The binder, a nanobody, covers a patch of β-strands and neighbouring loops on a DUF5655 domain-containing protein from Nitrososphaeria. This surface mixes aromatic and aliphatic side chains with charged ones, many of them arginines.

Target sequence: MSKFGFYPEKSGISFESHLEGLEEQTRALLLNLRTFIKSLGDNVIEEPRPHRIAYAKSLNFRIFVDVQPKDDSLIISIRKGRTDPLITCIVKSPSELEVIKVQISEAYSKIK

Starting nanobody: EVQLQASGGGLVQAGGSLRLSCAASGRTSSLYAAAWFRQAPGKEREFVTAIKLRGGKTSYTDSVKGRFTISRDNAKNTVYLEMNSLKPEDTAVYYCATNTFPDFSDGTYEIDYDYWGQGTQVTVSS

Computed backbone of the complex, before any changes:
Amino acid sequence: MSKFGFYPEKSGISFESHLEGLEEQTRALLLNLRTFIKSLGDNVIEEPRPHRIAYAKSLNFRIFVDVQPKDDSLIISIRKGRTDPLITCIVKSPSELEVIKVQISEAYSKIK
Amino acid sequence: EVQLQASGGGLVQAGGSLRLSCAASGRTSSLYAAAWFRQAPGKEREFVTAIKLRGGKTSYTDSVKGRFTISRDNAKNTVYLEMNSLKPEDTAVYYCATNTFPDFSDGTYEIDYDYWGQGTQVTVSS
């Protein structure tokens, strides 16, 4: 039976577990992105899960971005609001990451 | 899919108390947070309080801090809002809502706070 708030996941899921198996460039992109997202404000919550890492604002626990690391890329999904379209991007390079950071910052500012 | 049933509203004198309930059914294991929102006549719906369902961390809008308490009972799949020291300004329809955490490998994607209960009316008389 499903239980409220229960999430079946392996013990010990952490941000660091998502670094395993990544190519060196992808690992660097993920670490860079993490630093950027956490720098947006003290109210950012990092939520590592088996397949992705999500980031929420602490006031209302709304997720504004999630990151699915792959061997050679990051799949980044950005949420600006209930009525806004989901933005999903595949990032393989630092220049692509810098473009996406603008959209993440906008989502962080807009989501209430 | 998730269904939410809010209840416990009513008419109460200023300074009084009420306890709202929000019972969840369906696929409740993927829910990340539950929240209460309220909407007064002629106003936009506003955030009141939320609880992270795993771990129980809470957050409150400034106008209700110290007066309202959100809690959950995981065994009953229910979220509560205990409202004390009620003011006429708290008069509104109160809605419970939940969001999900997208962690399914099948590419399923769920939108933020996309499950909402029917509202329950709270009226605070002076």
């Amino acid at each position: 039976m499903s239980k409220f708030g229960f999430y079946p996941e392996k013990s010990g899921i952490s941000f660091e577990s998502h670094l395993e198996g990544l190519e060196e460039q992808t690992r660097a992109l993920l670490l860079n992105l993490r630093t950027f997202i956490k720098s947006l404000g003290d109210n950012v919550i990092e939520e590592p899960r088996p397949h992705r890492i999500a980031y929420a604002k602490s006031l209302n626990f709304r997720i504004f971005v999630d990151v699915q690391p792959k061997d050679d890329s990051l799949i980044i999904s950005i949420r600006k609001g209930r009525t806004d379209p989901l933005i999903t991007c595949i990032v393989k390079s630092p220049s692509e990451l810098e473009v996406i950071k603008v959209q993440i910052s906008e989502a962080y500012s807009k989501i209430k | 899919e998730v269904q939410l049933q809010a209840s416990g509203g009513g008419l109460v004198q200023a300074g009084g108390s009420l306890r709202l309930s929000c019972a969840a059914s369906g696929r409740t294991s993927s829910l990340y947070a539950a929240a209460w929102f309220r909407q007064a006549p002629g106003k936009e719906r506003e955030f009141v309080t939320a609880i992270k369902l795993r771990g129980g961390k809470t957050s409150y809008t400034d106008s209700v801090k110290g007066r309202f308490t959100i809690s959950r009972d995981n065994a009953k799949n229910t979220v509560y809002l205990e409202m004390n020291s009620l003011k006429p300004e708290d008069t509104a329809v109160y809605y419970c809502a939940t969001n999900t955490f997208p962690d399914f490998s099948d590419g399923t994607y769920e939108i933020d706070y996309d499950y909402w209960g029917q509202g329950t009316q709270v009226t605070v008389s002076s």

All structures and outcomes here come from computational prediction, not from laboratory measurement. Residues are numbered sequentially along each chain, without an antibody numbering scheme. Each trial alters the template, the best design so far. Substitutions are always in the binder, and the partners they contact belong to the target.

## Trial 1

Asn99 in CDR3 hydrogen-bonds to the backbone of target Phe61. With glutamine in its place, does predicted affinity rise or fall?

Result: It falls, and the template stays. The variant has no reliable pose. The extra methylene may misplace the amide in this starting arrangement.

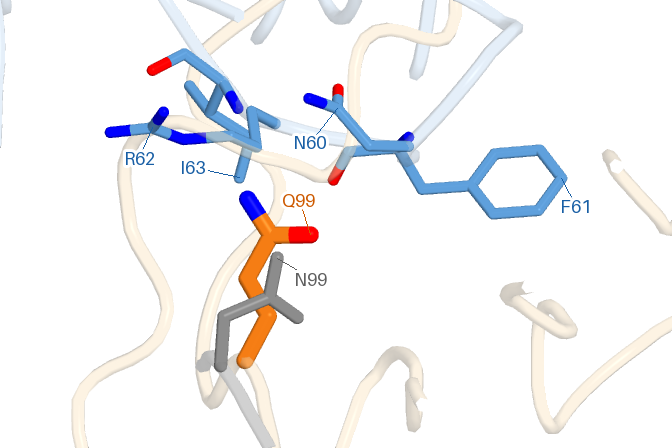
Glutamine in place of Asn99 near target Phe61 and Ile63, with the old side chain gray, the new one orange and the target blue. In every panel, a dashed line is a polar contact in that particular model; the description keeps to bonds found in a majority of the models.

## Trial 2

Ser29 grazes the target's N-terminus, Lys52 forms a salt bridge with Glu47 and rests on Phe61, and Tyr109 brushes Arg79 and Leu86. Do histidine, arginine and leucine in their respective places make a stronger predicted binder?

Result: No, a weaker one, so none is kept. No dependable pose emerges, and the three effects cannot be separated.

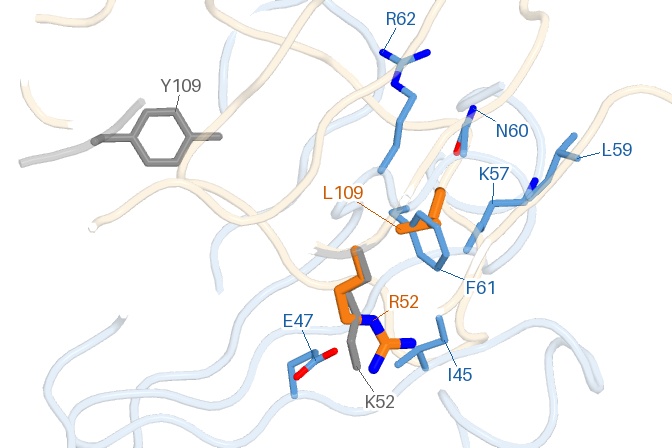
Arginine in place of Lys52 and leucine in place of Tyr109, with target Glu47, Phe61 and Arg62.

## Trial 3

Tyr109 only brushes target Arg79 and Leu86. Is glutamine in its place a gain or a loss for modelled binding?

Result: Seemingly a loss, and it is dropped. The pose becomes uncertain, which such faint contacts do not explain.

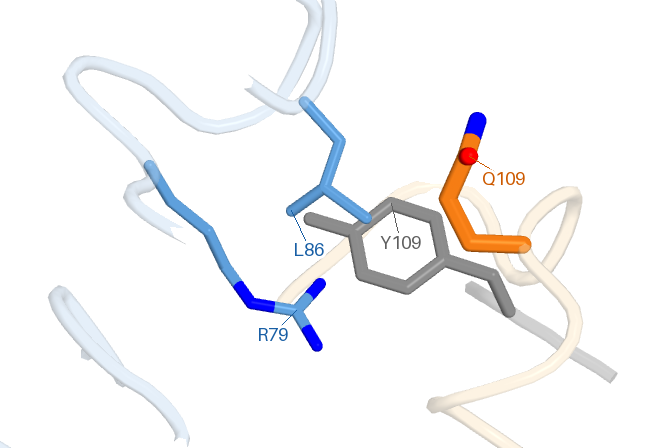
Glutamine in place of Tyr109, with target Arg79 and Leu86.

## Trial 4

Tyr113 in CDR3 hydrogen-bonds to the backbone of target Asn60 and lies against Arg62. Is binding predicted to be better with histidine in its place?

Result: Yes, far better, and this becomes the template. His113 makes no lasting contact, but the pose shifts. Binder Phe101 reaches Asp66, and binder Asp103 gains hydrogen bonds to His51 and the Arg52 backbone. Binder Arg54 escapes the like charge of Arg49, while binder Asp112 loses its salt bridge with Arg62. The tyrosine may have held CDR3 in a less favorable position.

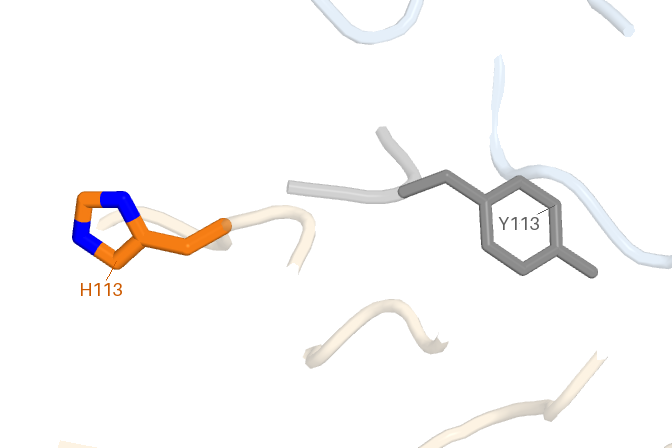
Histidine in place of Tyr113, with no target residue close enough to be drawn.

## Trial 5

Ala50 sits against target Asn60 and Phe61, Pro102 grazes Arg52, and Asp114 forms salt bridges with Arg62 and Arg82. With serine, aspartate and leucine in their respective places, does computed binding go down?

Result: Yes, sharply, and the template stands. No trustworthy pose remains. Removing the charge that pairs with two arginines is a plausible cause, though it is not tested alone here.

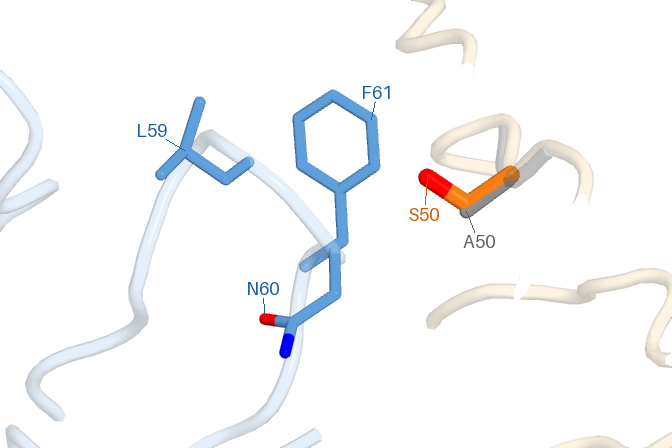
Serine in place of Ala50, with target Leu59, Asn60 and Phe61.

## Trial 6

Phe101 in CDR3 nestles among target Arg49, Arg52, Ala54, Ile63 and Asp66, and its backbone hydrogen-bonds to Arg49. Does tyrosine in its place improve predicted binding?

Result: It appears not; binding worsens greatly, and phenylalanine stays. Tyrosine keeps the same partners, but the pose moves and binder Tyr109 loses His51 and Gln68. The added hydroxyl may not fit without displacing the loop.

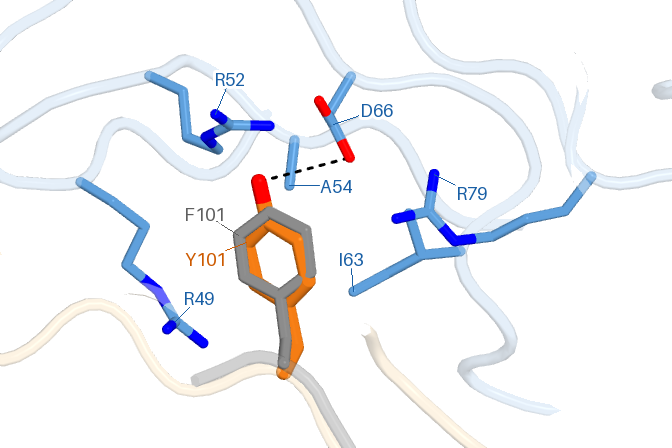
Tyrosine in place of Phe101, among target Arg49, Arg52, Ala54, Ile63 and Asp66.

## Trial 7

Tyr109 now leans on target His51 and hydrogen-bonds to Gln68. With aspartate in its place, is affinity expected to rise or fall?

Result: It falls steeply, so tyrosine remains. The variant finds no convincing pose. A short, charged side chain probably cannot supply the nonpolar surface that meets His51.

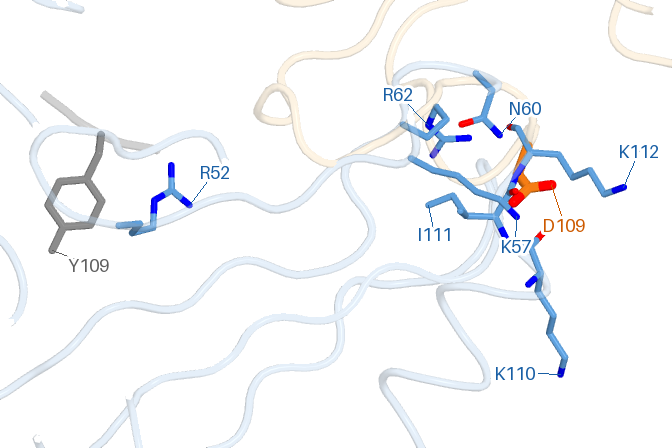
Aspartate in place of Tyr109, with target Arg52, Asn60 and Arg62.

## Trial 8

Arg27 has no consistent partner, Pro102 grazes target Arg52, and Asp114 pairs with Arg62 and Arg82. Do asparagine in place of Arg27 and glutamate in place of both others make a stronger predicted binder?

Result: No, a much weaker one, with no reliable pose, and all are discarded. Keeping a negative charge at position 114 does not protect this combination. Its longer reach or the loss of proline's rigidity could be responsible.

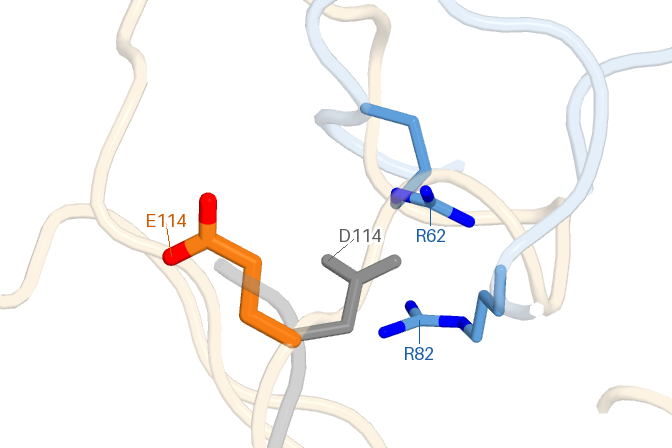
Glutamate in place of Asp114, with target Arg62 and Arg82.

## Trial 9

Arg54 in CDR2 rests against target Tyr7. Is lysine in its place a gain or a loss for modelled binding?

Result: Seemingly a gain, and it joins the template. Lysine keeps both the positive charge and the Tyr7 contact, so the contacts leave the improvement unexplained.

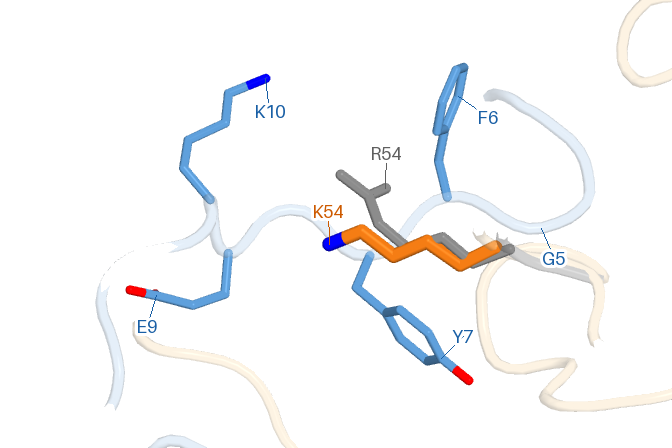
Lysine in place of Arg54, with target Phe6, Tyr7, Glu9 and Lys10.

## Trial 10

Ser29 skims the target's N-terminus, Phe101 fills its site around Ala54 and Ile63, and Tyr109 meets His51, Arg52 and Gln68. Is predicted binding better with lysine in place of Ser29 and leucine in place of both aromatics?

Result: No, about the same, and the template is unchanged. Lys29 grazes only Lys3. Leu101 holds Arg49 and Ala54, and Leu109 holds His51 and Arg52, but both lose other partners. New contacts, including a salt bridge from binder Asp112 to Arg52, may compensate.

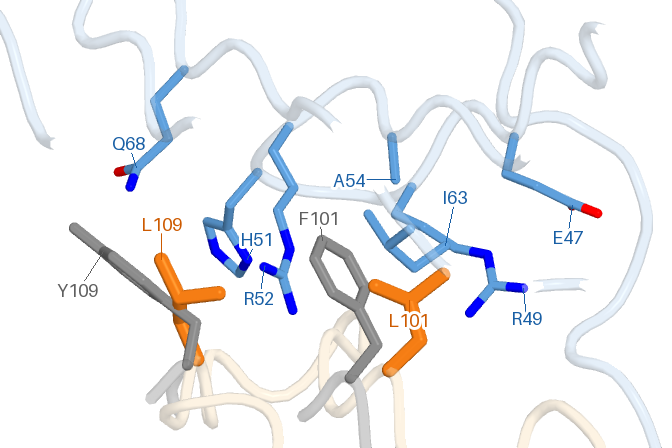
Leucine in place of Phe101 and Tyr109, with target Arg49, His51, Arg52 and Ala54.

## Trial 11

Ser29 skims the N-terminus, Leu31 touches target Phe4, and Lys54 touches Tyr7. With histidine, threonine and arginine in their respective places, does computed binding go down?

Result: No, it stays about level, and none is adopted. All three keep their partners, and a few contacts form elsewhere. Since lysine was favored at position 54, opposing effects may cancel.

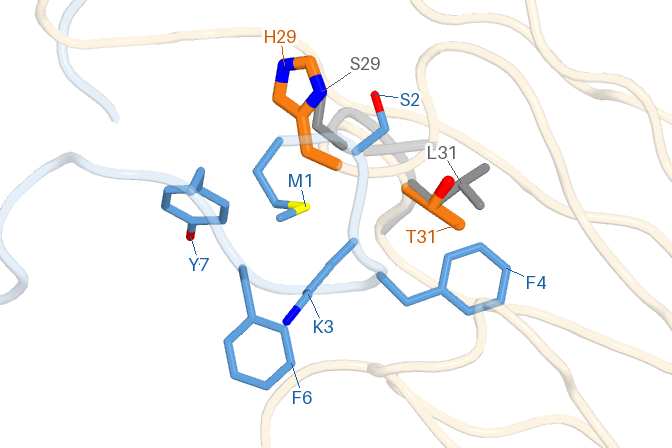
Histidine in place of Ser29 and threonine in place of Leu31, with target Lys3, Phe4, Phe6 and Tyr7.

## Trial 12

Lys52 in CDR2 pairs with target Glu47 and lies on Phe61. Does arginine in its place improve predicted binding?

Result: It appears not; little changes, and lysine stays. Arginine keeps both contacts but comes close to the positive target Arg49. That repulsion may offset new packing by binder Ala33 and Leu53.

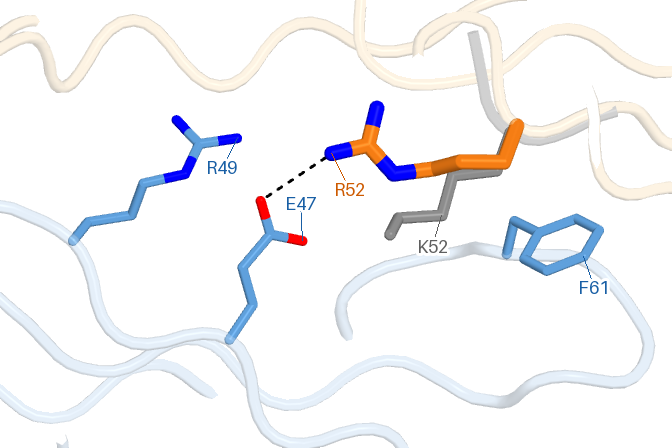
Arginine in place of Lys52, with target Glu47, Arg49 and Phe61.

## Trial 13

Leu31 touches target Phe4, Lys57 rests on Phe61, and Asn99 now only grazes Phe61 and Ile63. With threonine, leucine and glutamine in their respective places, does predicted affinity rise or fall?

Result: It rises, and all three enter the template. Thr31 meets Phe6, Leu57 lies on Phe61, and Gln99 packs against Arg62 and Ile63, hydrogen-bonding to the latter's backbone. Binder Ala33 gains Phe61, while Lys54 leaves Tyr7. Glutamine's reach, unhelpful in trial 1, may suit the shifted pose, but no single substitution can be credited.

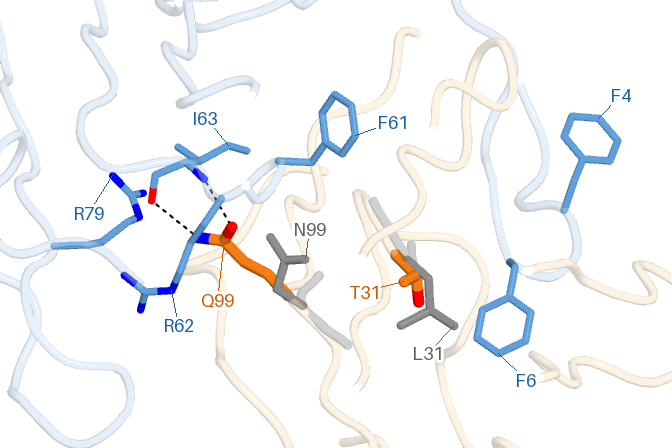
Glutamine in place of Asn99 and threonine in place of Leu31, with target Phe4, Phe6, Arg62 and Ile63.

## Trial 14

Asp114 forms salt bridges with target Arg62 and Arg82. Does tryptophan in its place make a stronger predicted binder?

Result: No, a far weaker one, so aspartate stays. The ring packs against both arginines, but the salt bridges vanish, as does a backbone hydrogen bond from binder Glu110 to Arg52. Bulk apparently cannot replace charge pairing here.

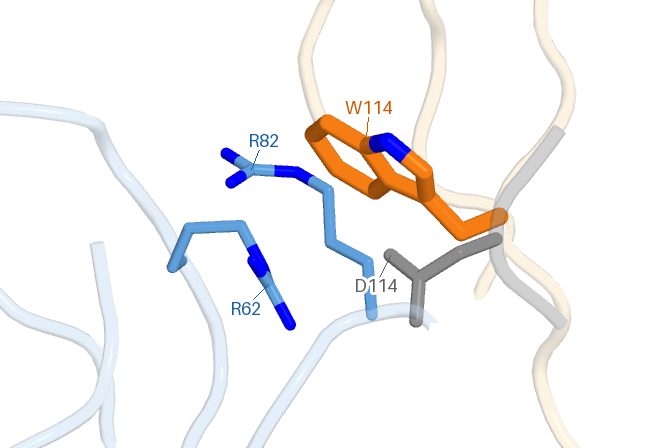
Tryptophan in place of Asp114, with target Arg62 and Arg82.

## Trial 15

Thr28 grazes target Phe4, Gly5 and Phe6, Ser29 touches Lys3, and Ala50 sits against Asn60. Are phenylalanine, glutamate and glutamine in their respective places a gain or a loss for modelled binding?

Result: Seemingly a large loss, and the template holds. The pose cannot be trusted. All three side chains are larger, so crowding is possible, but its source is unclear.

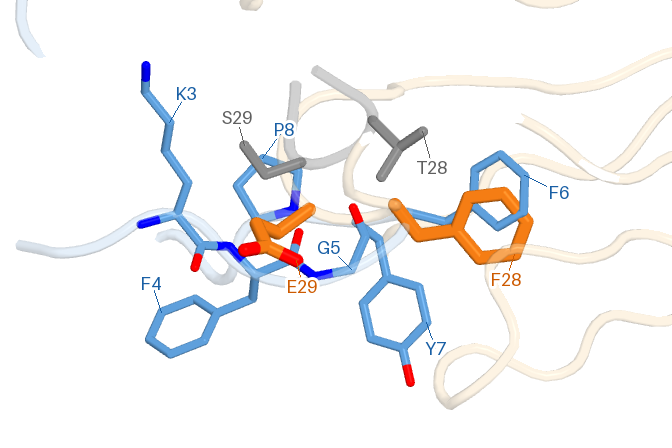
Phenylalanine in place of Thr28 and glutamate in place of Ser29, with target Lys3, Phe4, Gly5 and Phe6.

## Trial 16

Thr28 grazes target Phe4 through Phe6, and Phe104 touches Pro8. Asp103 lies against Arg49, hydrogen-bonds to His51 and Arg52, and forms a salt bridge with Arg52. Is predicted binding better with isoleucine in place of Thr28 and Asp103, and valine in place of Phe104?

Result: No, far worse, and none is kept. Ile28 merely brushes Ser2, Ile103 brushes Tyr7, and Val104 has no stable partner. Binder Phe101 also loses Arg52, Ala54 and Ile63. Losing the aspartate's polar network is the likeliest cause, although it is not isolated.

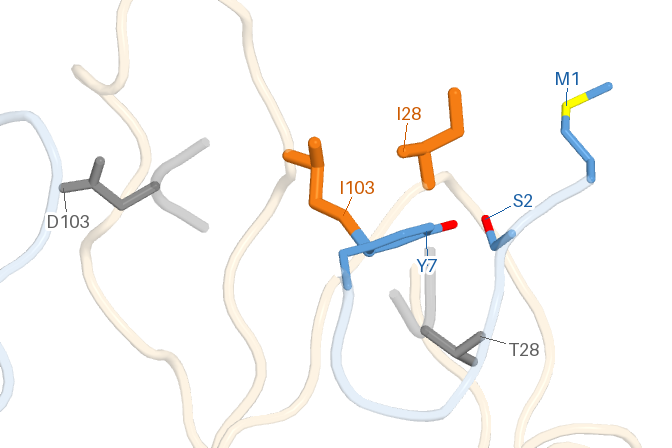
Isoleucine in place of Thr28 and Asp103, with target Met1, Ser2 and Tyr7.

## What the target wants

The best design comes from trial 13 and is predicted to bind far better than the starting nanobody, with a confidently modelled interface. It carries Thr31, Lys54, Leu57, Gln99 and His113.

Final nanobody: EVQLQASGGGLVQAGGSLRLSCAASGRTSSTYAAAWFRQAPGKEREFVTAIKLKGGLTSYTDSVKGRFTISRDNAKNTVYLEMNSLKPEDTAVYYCATQTFPDFSDGTYEIDHDYWGQGTQVTVSS

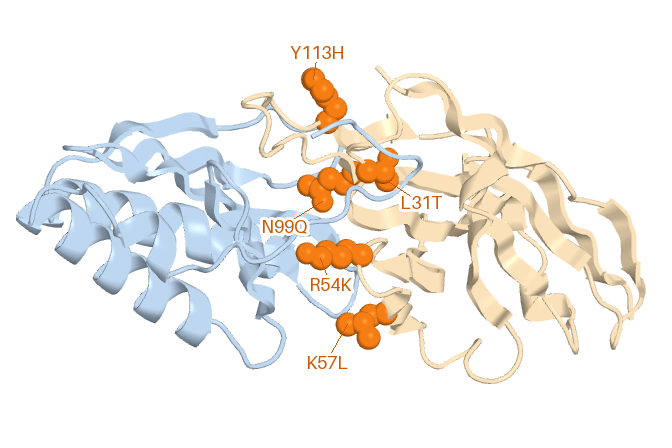
The final complex, with the target pale blue, the binder pale orange and the side chains that differ from the start as orange spheres.

The predictions favor a CDR3 that meets the target's arginines with aspartates: Asp103 for His51 and Arg52, and Asp114 for Arg62 and Arg82. Between these, they favor phenylalanine at binder position 101, over target Ala54 and Ile63, and tyrosine at 109, against His51 and Gln68. Leucine at both is tolerated in one combination. Position 113 does better with histidine than tyrosine, despite giving up direct contacts.

Outside CDR3, binder position 52 suits a positive side chain facing target Glu47, which binder Tyr32 also hydrogen-bonds, and lysine is preferred to arginine at 54. Binder Tyr32, Ala33 and Leu57 cover target Phe61. Thr31, Leu57 and Gln99 are supported as a group, in the shifted pose.

The predictions argue against tyrosine at 101, glutamine or aspartate at 109, and tryptophan at 114. Replacing Ala50, Pro102 or Asp103 also looks risky, though each was changed only alongside other residues.